Fitting a nanobody to an aromatic patch on a VOC family protein

The site on this bacterial VOC family protein mixes two kinds of chemistry. Tryptophan, proline and valine offer nonpolar surface, while acidic and basic side chains lie close by. A binder has to cover the first group without stranding the charges of the second.

Target sequence: MLKNLKTSNIILYCKNWETTVSFYRDILCLPVNFSNDWFYEFILSPSSRLSVADEKRASIKSCKGEGVTITLEVNDILSVHKDAVHKGMNPTAVKKHPWGASVFYSYDPEGHRIEIWQD

Starting nanobody sequence: EVQLVESGGGVVQPGGSLRLSCAASGSVGIIKAVAWYRQAPGKQRELVALISPTGRIKSADSVKGRFTISRVNAKDTVYLQMNSLRPEDTALYYCYMSTDVRGGWDDYWGQGTLVTVSS

Predicted complex (target, then binder):
Amino acid sequence: MLKNLKTSNIILYCKNWETTVSFYRDILCLPVNFSNDWFYEFILSPSSRLSVADEKRASIKSCKGEGVTITLEVNDILSVHKDAVHKGMNPTAVKKHPWGASVFYSYDPEGHRIEIWQD
Amino acid sequence: EVQLVESGGGVVQPGGSLRLSCAASGSVGIIKAVAWYRQAPGKQRELVALISPTGRIKSADSVKGRFTISRVNAKDTVYLQMNSLRPEDTALYYCYMSTDVRGGWDDYWGQGTLVTVSS
Repeated sequence: MLKNLKTSNIILYCKNWETTVSFYRDILCLPVNFSNDWFYEFILSPSSRLSVADEKRASIKSCKGEGVTITLEVNDILSVHKDAVHKGMNPTAVKKHPWGASVFYSYDPEGHRIEIWQD
Repeated sequence: EVQLVESGGGVVQPGGSLRLSCAASGSVGIIKAVAWYRQAPGKQRELVALISPTGRIKSADSVKGRFTISRVNAKDTVYLQMNSLRPEDTALYYCYMSTDVRGGWDDYWGQGTLVTVSS
């Protein structure tokens, strides 16, 4: 049925909206596609979006980050990890796997788990 | 909690073929990577072939064009098709999986299956 999707977007409904927006906009430095006073839509890739909505203005309540992991593949995980430490993200240590891939974790202010990895 | 069992090893003449199988049991979780490694007597364990978390396939230069890794999407089974076997392919072949069972990537190894290539 949905074989040829043009775009995708995941909307996170947030209790801590302003702080969570600042995390994605100012700490992760994701480009903004659209915003207003209760909704930010960020660009993950040309066809993929991640958005955060204020639950006070929406009819849907926050899941408090439960059941969600946001997985982001990066090109230079050691540089990203250094920045994450300096920006106070409190990331886990970088774990390297036998085939050379590396991964670390952090959480956004709403409690969503962030997985950052390099192949 | 995850157990990997290899099968399909044996003795074969140079130029022959074998297909190795690896079955995963237990609470497998989210498979991140699957691979075959091998270890010849007196040598370090080396990567033979891998399917990465994004589906990209990597193979050692020494087996490129001769060995093919695959997996069945509906099953927790990994295969290694080995063609045009050479005496230097003689080794203990290990199945490897990286899985997310408990909220992080864990590494699992099989006990190995012996492949002997001799006239």

Numbering runs sequentially along each chain, with no antibody scheme. All structures here are predicted, and every binding outcome is computed from them rather than measured.

At the start, the nanobody's A33, L50, P53, Y96, S98 and W105 surround target W99, and its K32 and R56 pair with target acids. Each design is built on, and compared with, the baseline, meaning the best design so far.

Predicted binding under G103W/G104S is impaired. In CDR3, G103 had made a backbone hydrogen bond to target R113, and G104 had grazed target Y105 and R113. The variant cannot be placed reliably. The loop may need glycine's small size or flexibility, though the swaps are not separated.

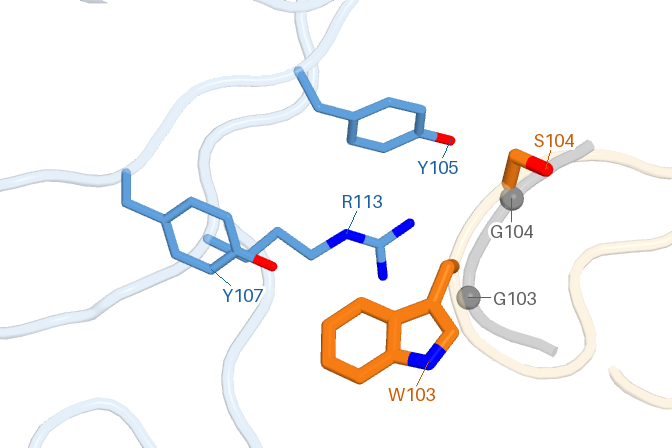
G103W/G104S laid onto the earlier pose near target Y105, Y107 and R113, with old side chains gray, new ones orange and target residues blue. In every panel, a dashed line is a polar contact in that particular model; the text follows the consensus of the predictions, so the two can differ.

When R56K/W105F is introduced, modelled binding is greatly weakened, and no dependable pose emerges. R56 in CDR2 had formed salt bridges with target E73 and D119. W105 in CDR3 had rested against target H97, W99, V103, E115 and W117, hydrogen bonding to E115 and, through its backbone, to K95. Phenylalanine is smaller and lacks the indole NH, but either swap could be responsible.

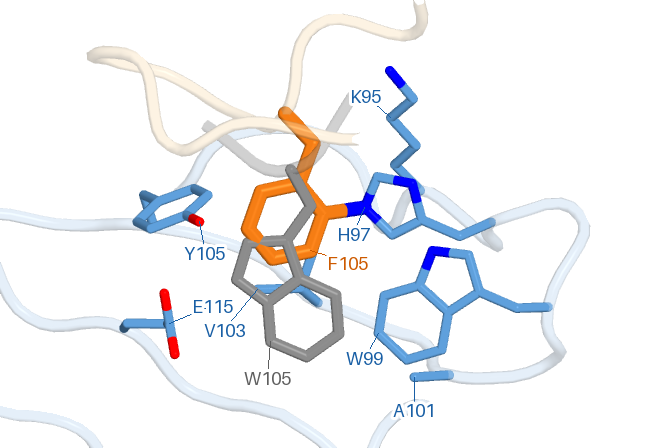
W105F among target K95, H97, W99, V103, Y105 and E115.

Under S98A, the interface is predicted to become stronger. This CDR3 position lies against target W99 before and after. Removing a hydroxyl probably suits a spot beside an aromatic ring, where a polar group may be buried without a partner. S98A joins the baseline.

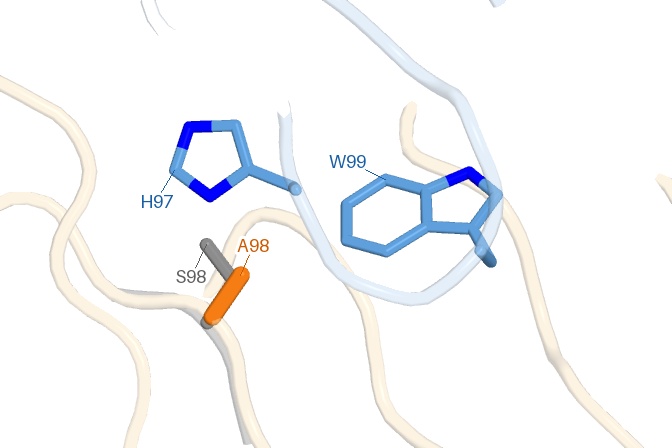
S98A beside target H97 and W99.

Computed affinity following R56K alone is maintained. Lysine holds no lasting contact where arginine reached target E73 and D119, so those salt bridges seem to add little. This points to W105F as the likelier cause of the earlier loss. The baseline keeps R56.

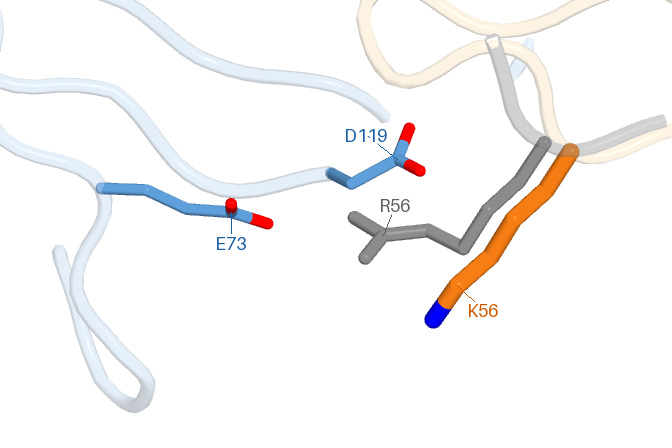
R56K with target E73 and D119.

If L50I/S52N is introduced, the predicted verdict is improvement. In CDR2, isoleucine meets target W99 just as leucine did. S52 had only brushed target D119, whereas the longer asparagine lies against it and forms a hydrogen bond. That bond is a plausible source of the gain, but neither swap is isolated. Both are carried forward.

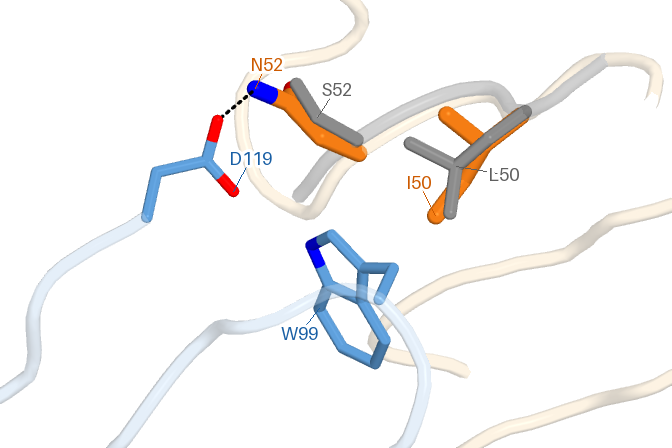
L50I/S52N with target W99 and D119.

With I50V/G103I/G104V/D106V, modelled binding comes out weaker than the baseline. V50 still meets target W99 and V104 gains contact with target K95, but I103 loses the backbone bond to target R113, and V106 gives up a salt bridge to K95. Elsewhere, binder P53 leaves target W99 and binder K58 leaves target D119. New contacts from binder Y37 to target P98, and binder D100 to target Y105, evidently do not compensate. No single swap can be blamed.

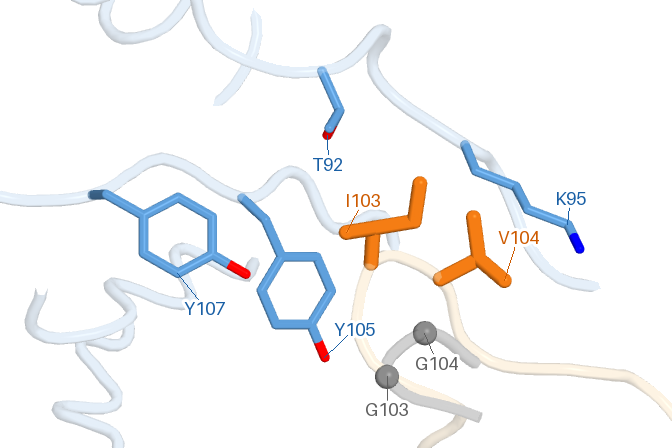
G103I/G104V near target T92, K95, Y105 and Y107, with the old binder laid onto the new pose.

Predicted binding under K58R is preserved. This CDR2 residue trades a salt bridge with target D119 for a hydrogen bond to the backbone of target W99. The two polar contacts appear to be worth about the same, and K58 stays.

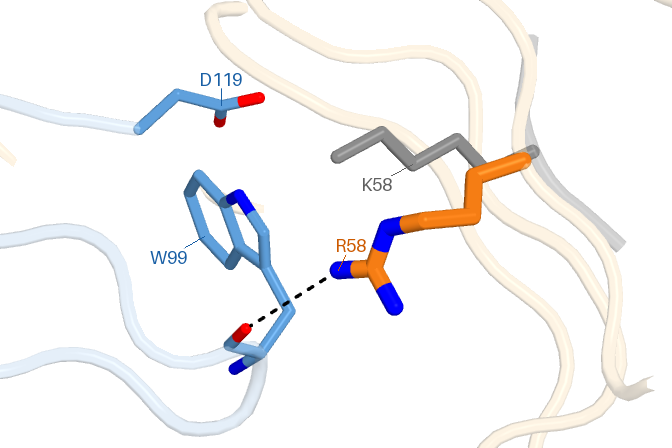
K58R with target W99 and D119.

When W105S is introduced, computed binding is severely weakened, and the nanobody has no trustworthy placement. Serine cannot span the surface that tryptophan covered across target H97, W99, V103 and W117, and is probably too short to keep the hydrogen bonds to target Y105 and E115. This lone swap marks binder W105 as a likely anchor.

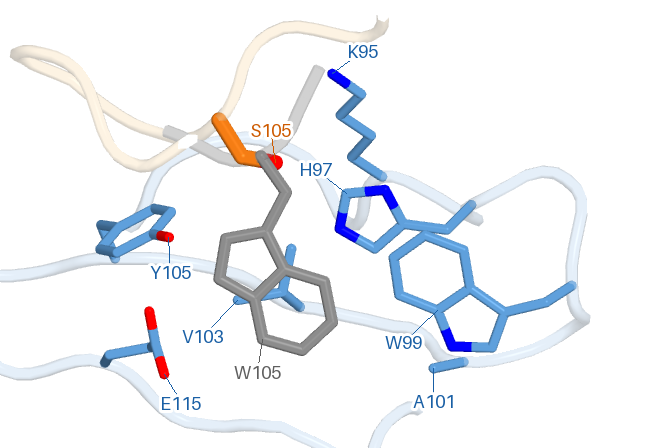
W105S among target K95, H97, W99, V103, Y105 and E115.

Under R56K, now on the baseline containing I50 and N52, the interface is expected to become neither stronger nor weaker. Arginine here pairs only with target E73, and lysine again finds no persistent partner. The salt bridge looks dispensable in both settings, though R56 remains.

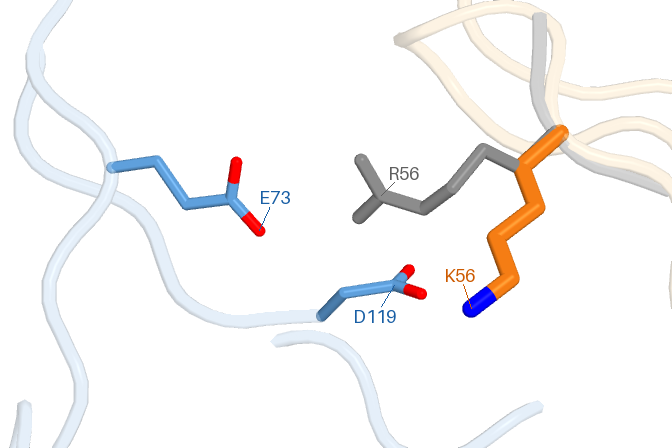
R56K near target E73 and D119.

Predicted affinity following D100R/G104N decreases sharply, with no credible pose. D100 in CDR3 sits near the like charge of target E115, so arginine might seem a natural fix. However, target R113 is also nearby and could repel it, while asparagine removes the glycine that skirted target Y105 and R113. Either effect could explain the loss.

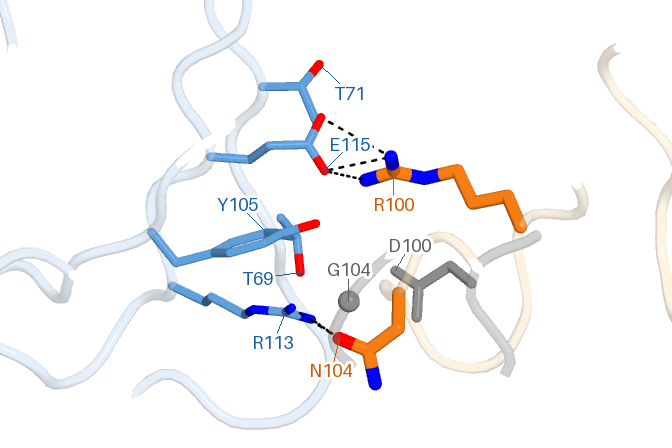
D100R/G104N near target T69, T71, Y105, R113 and E115.

If I50L/T54G/R56K/W105F is introduced, the computed verdict is severe impairment, and the pose becomes uncertain. Leucine at 50 and lysine at 56 have both been tolerated before. Suspicion therefore falls on T54G, which removes the side chain lying against target W117, and on W105F, which again shrinks the apparent anchor.

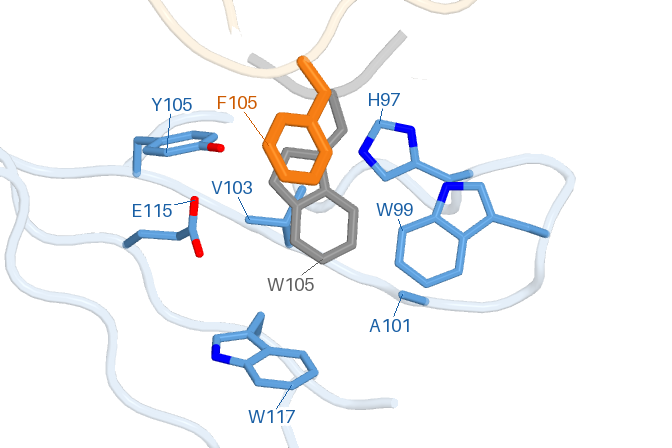
W105F among target H97, W99, V103, Y105, E115 and W117.

With K32P/N52D/P53L/D107T, predicted binding comes out far weaker than the baseline, and no placement is convincing. K32 in CDR1 had paired with target E115, N52 had bonded to target D119, P53 had touched target W99 and W117, and binder D107 had bonded to target H97 beside P98. Aspartate at 52 would also face another acid. With so much disturbed, the cause cannot be assigned.

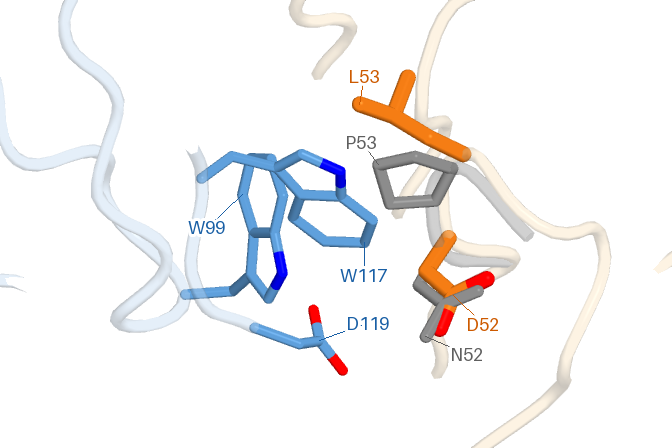
N52D/P53L laid onto the earlier pose near target W99, W117 and D119.

Modelled binding under G103A is impaired. The backbone hydrogen bond to target R113 disappears, and alanine only skims that residue and target Y105. Since one methyl group is enough, the loop probably relies on a shape or close approach that glycine allows. This fits the losses seen with larger residues here.

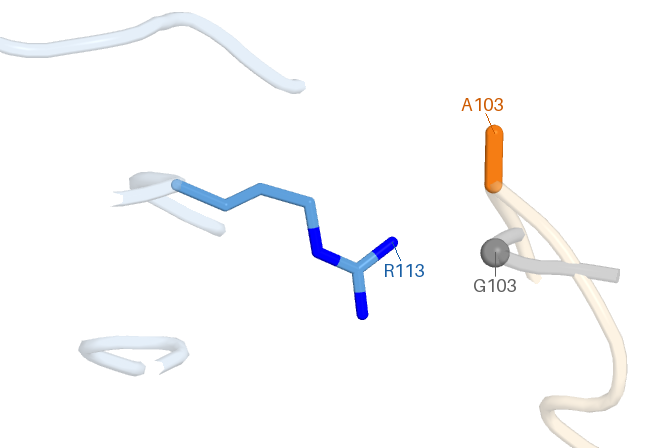
G103A beside target R113.

When Y96L is introduced, predicted binding is weakened. The CDR3 tyrosine had covered target P98 and W99, and leucine retains only W99. Binder Y37 gains a hydrogen bond to the target P98 backbone, and binder D107 gains one to target W99, without making up the difference. A flat aromatic ring likely suits the proline better.

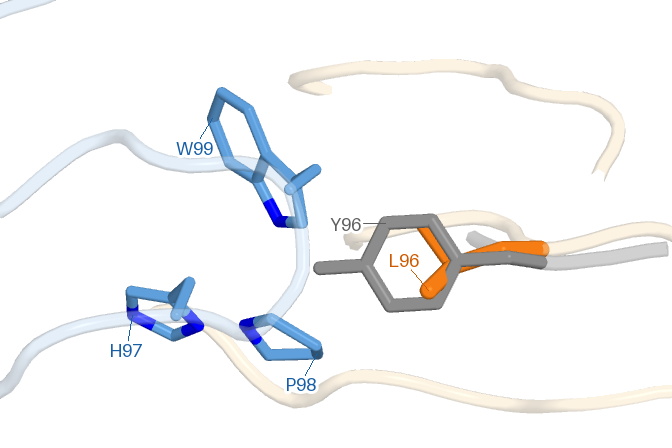
Y96L with target H97, P98 and W99.

Under I50Q, the interface is predicted to become much weaker, with no reliable pose. Isoleucine had offered a hydrocarbon surface to target W99, as leucine and valine do in other designs. A polar amide is probably costly to bury against that ring.

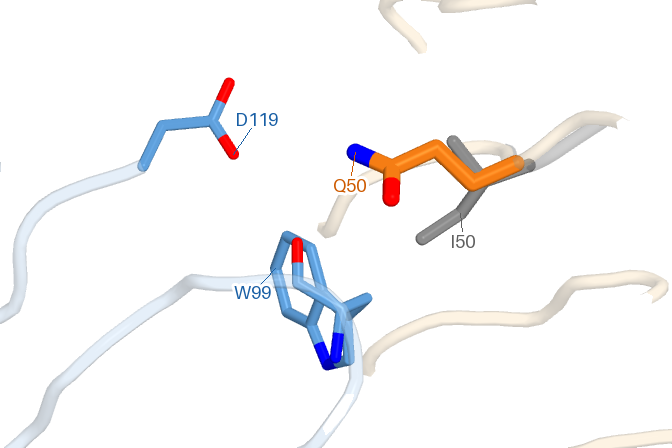
I50Q near target W99 and D119.

Computed affinity following D100P/G103D decreases steeply. Proline removes the like charge near target E115 but makes no stable contact itself. D103 loses the backbone bond to target R113 and only grazes target Y105, Y107 and R113. Binder R102 picks up a backbone bond to R113, while binder D106 loses its salt bridge to target K95. Replacing G103 plausibly contributes, and proline may distort the loop further.

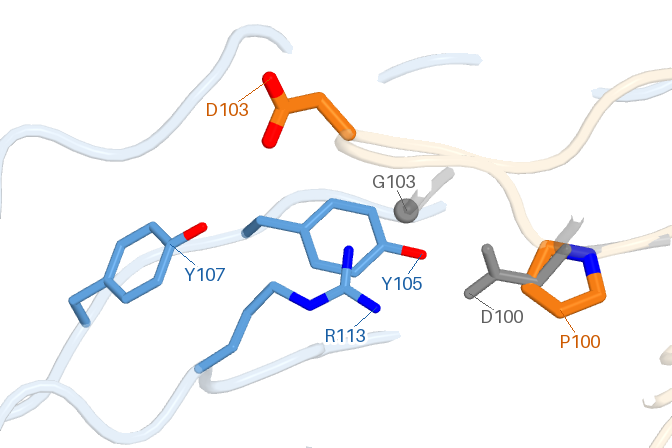
D100P/G103D near target Y105, Y107 and R113, with the old binder laid onto the new pose.

If K32N/D106N is introduced, the modelled verdict is major impairment, and the complex cannot be positioned with confidence. Neutral amides replace the charges that paired binder K32 with target E115 and binder D106 with target K95. One or both pairs may matter.

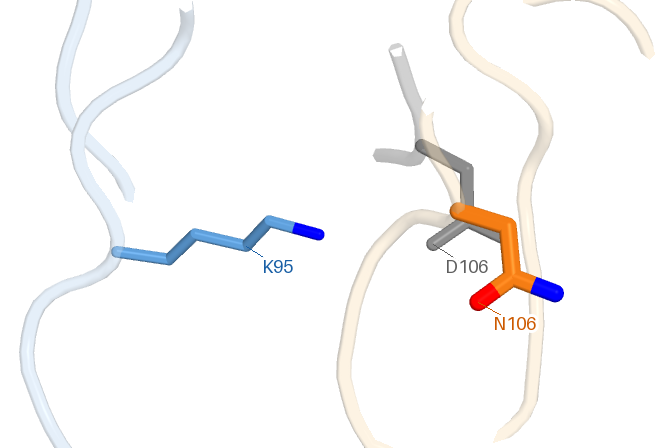
D106N beside target K95.

With T54V/V101T/R102P/D106V, predicted binding comes out stronger than the baseline. V54 keeps threonine's contact with target W117 while replacing a hydroxyl with a methyl. Binder positions 101 and 102 had no lasting contacts, but T101 now makes a backbone hydrogen bond to target R113, which P102 lightly touches and G103 no longer bonds. Proline may stiffen this arrangement. V106 abandons the salt bridge to target K95, suggesting that K32N was the costlier half of K32N/D106N. All four swaps are kept, and none can be credited alone.

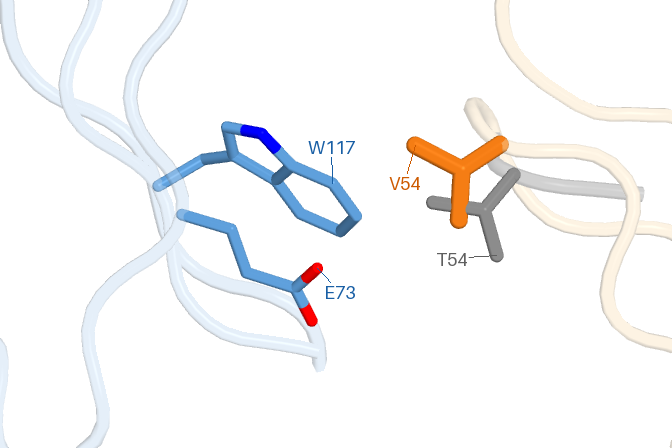
T54V with target E73 and W117.

This is the best design overall, combining L50I/S52N/T54V/S98A/V101T/R102P/D106V. It is predicted to bind far better than the start, although its modelled interface carries only moderate confidence.

Final nanobody sequence: EVQLVESGGGVVQPGGSLRLSCAASGSVGIIKAVAWYRQAPGKQRELVAIINPVGRIKSADSVKGRFTISRVNAKDTVYLQMNSLRPEDTALYYCYMATDTPGGWVDYWGQGTLVTVSS

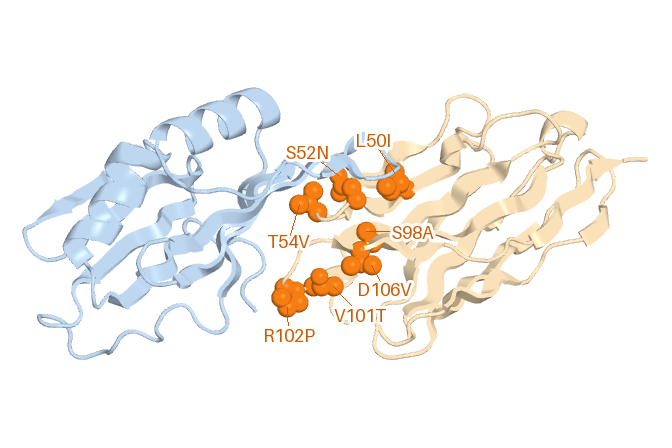
The final complex, with the target pale blue, the binder pale orange and side chains that differ from the start as orange spheres.

The predictions favor a close, largely nonpolar fit around target P98, W99 and W117. On the binder, that means tryptophan at 105, an aromatic ring at 96, alanine at 98 and an aliphatic side chain at 50. A33, P53 and V54 complete the cover, with framework Y37 and W109 against target P98.

Around this core, the favored design pairs binder K32 with target E115, N52 with target D119, and binder D107 with target H97, though none is tested alone. It holds target R113 through a salt bridge from binder D100 and a backbone bond from T101. The salt bridges from binder 56, 58 and 106 appear negotiable.

The predictions argue against shrinking binder W105, putting a polar side chain at 50, or replacing G103. Designs that alter binder K32, D100 or G104 also fare poorly, but always alongside other swaps, so keeping those residues is a precaution.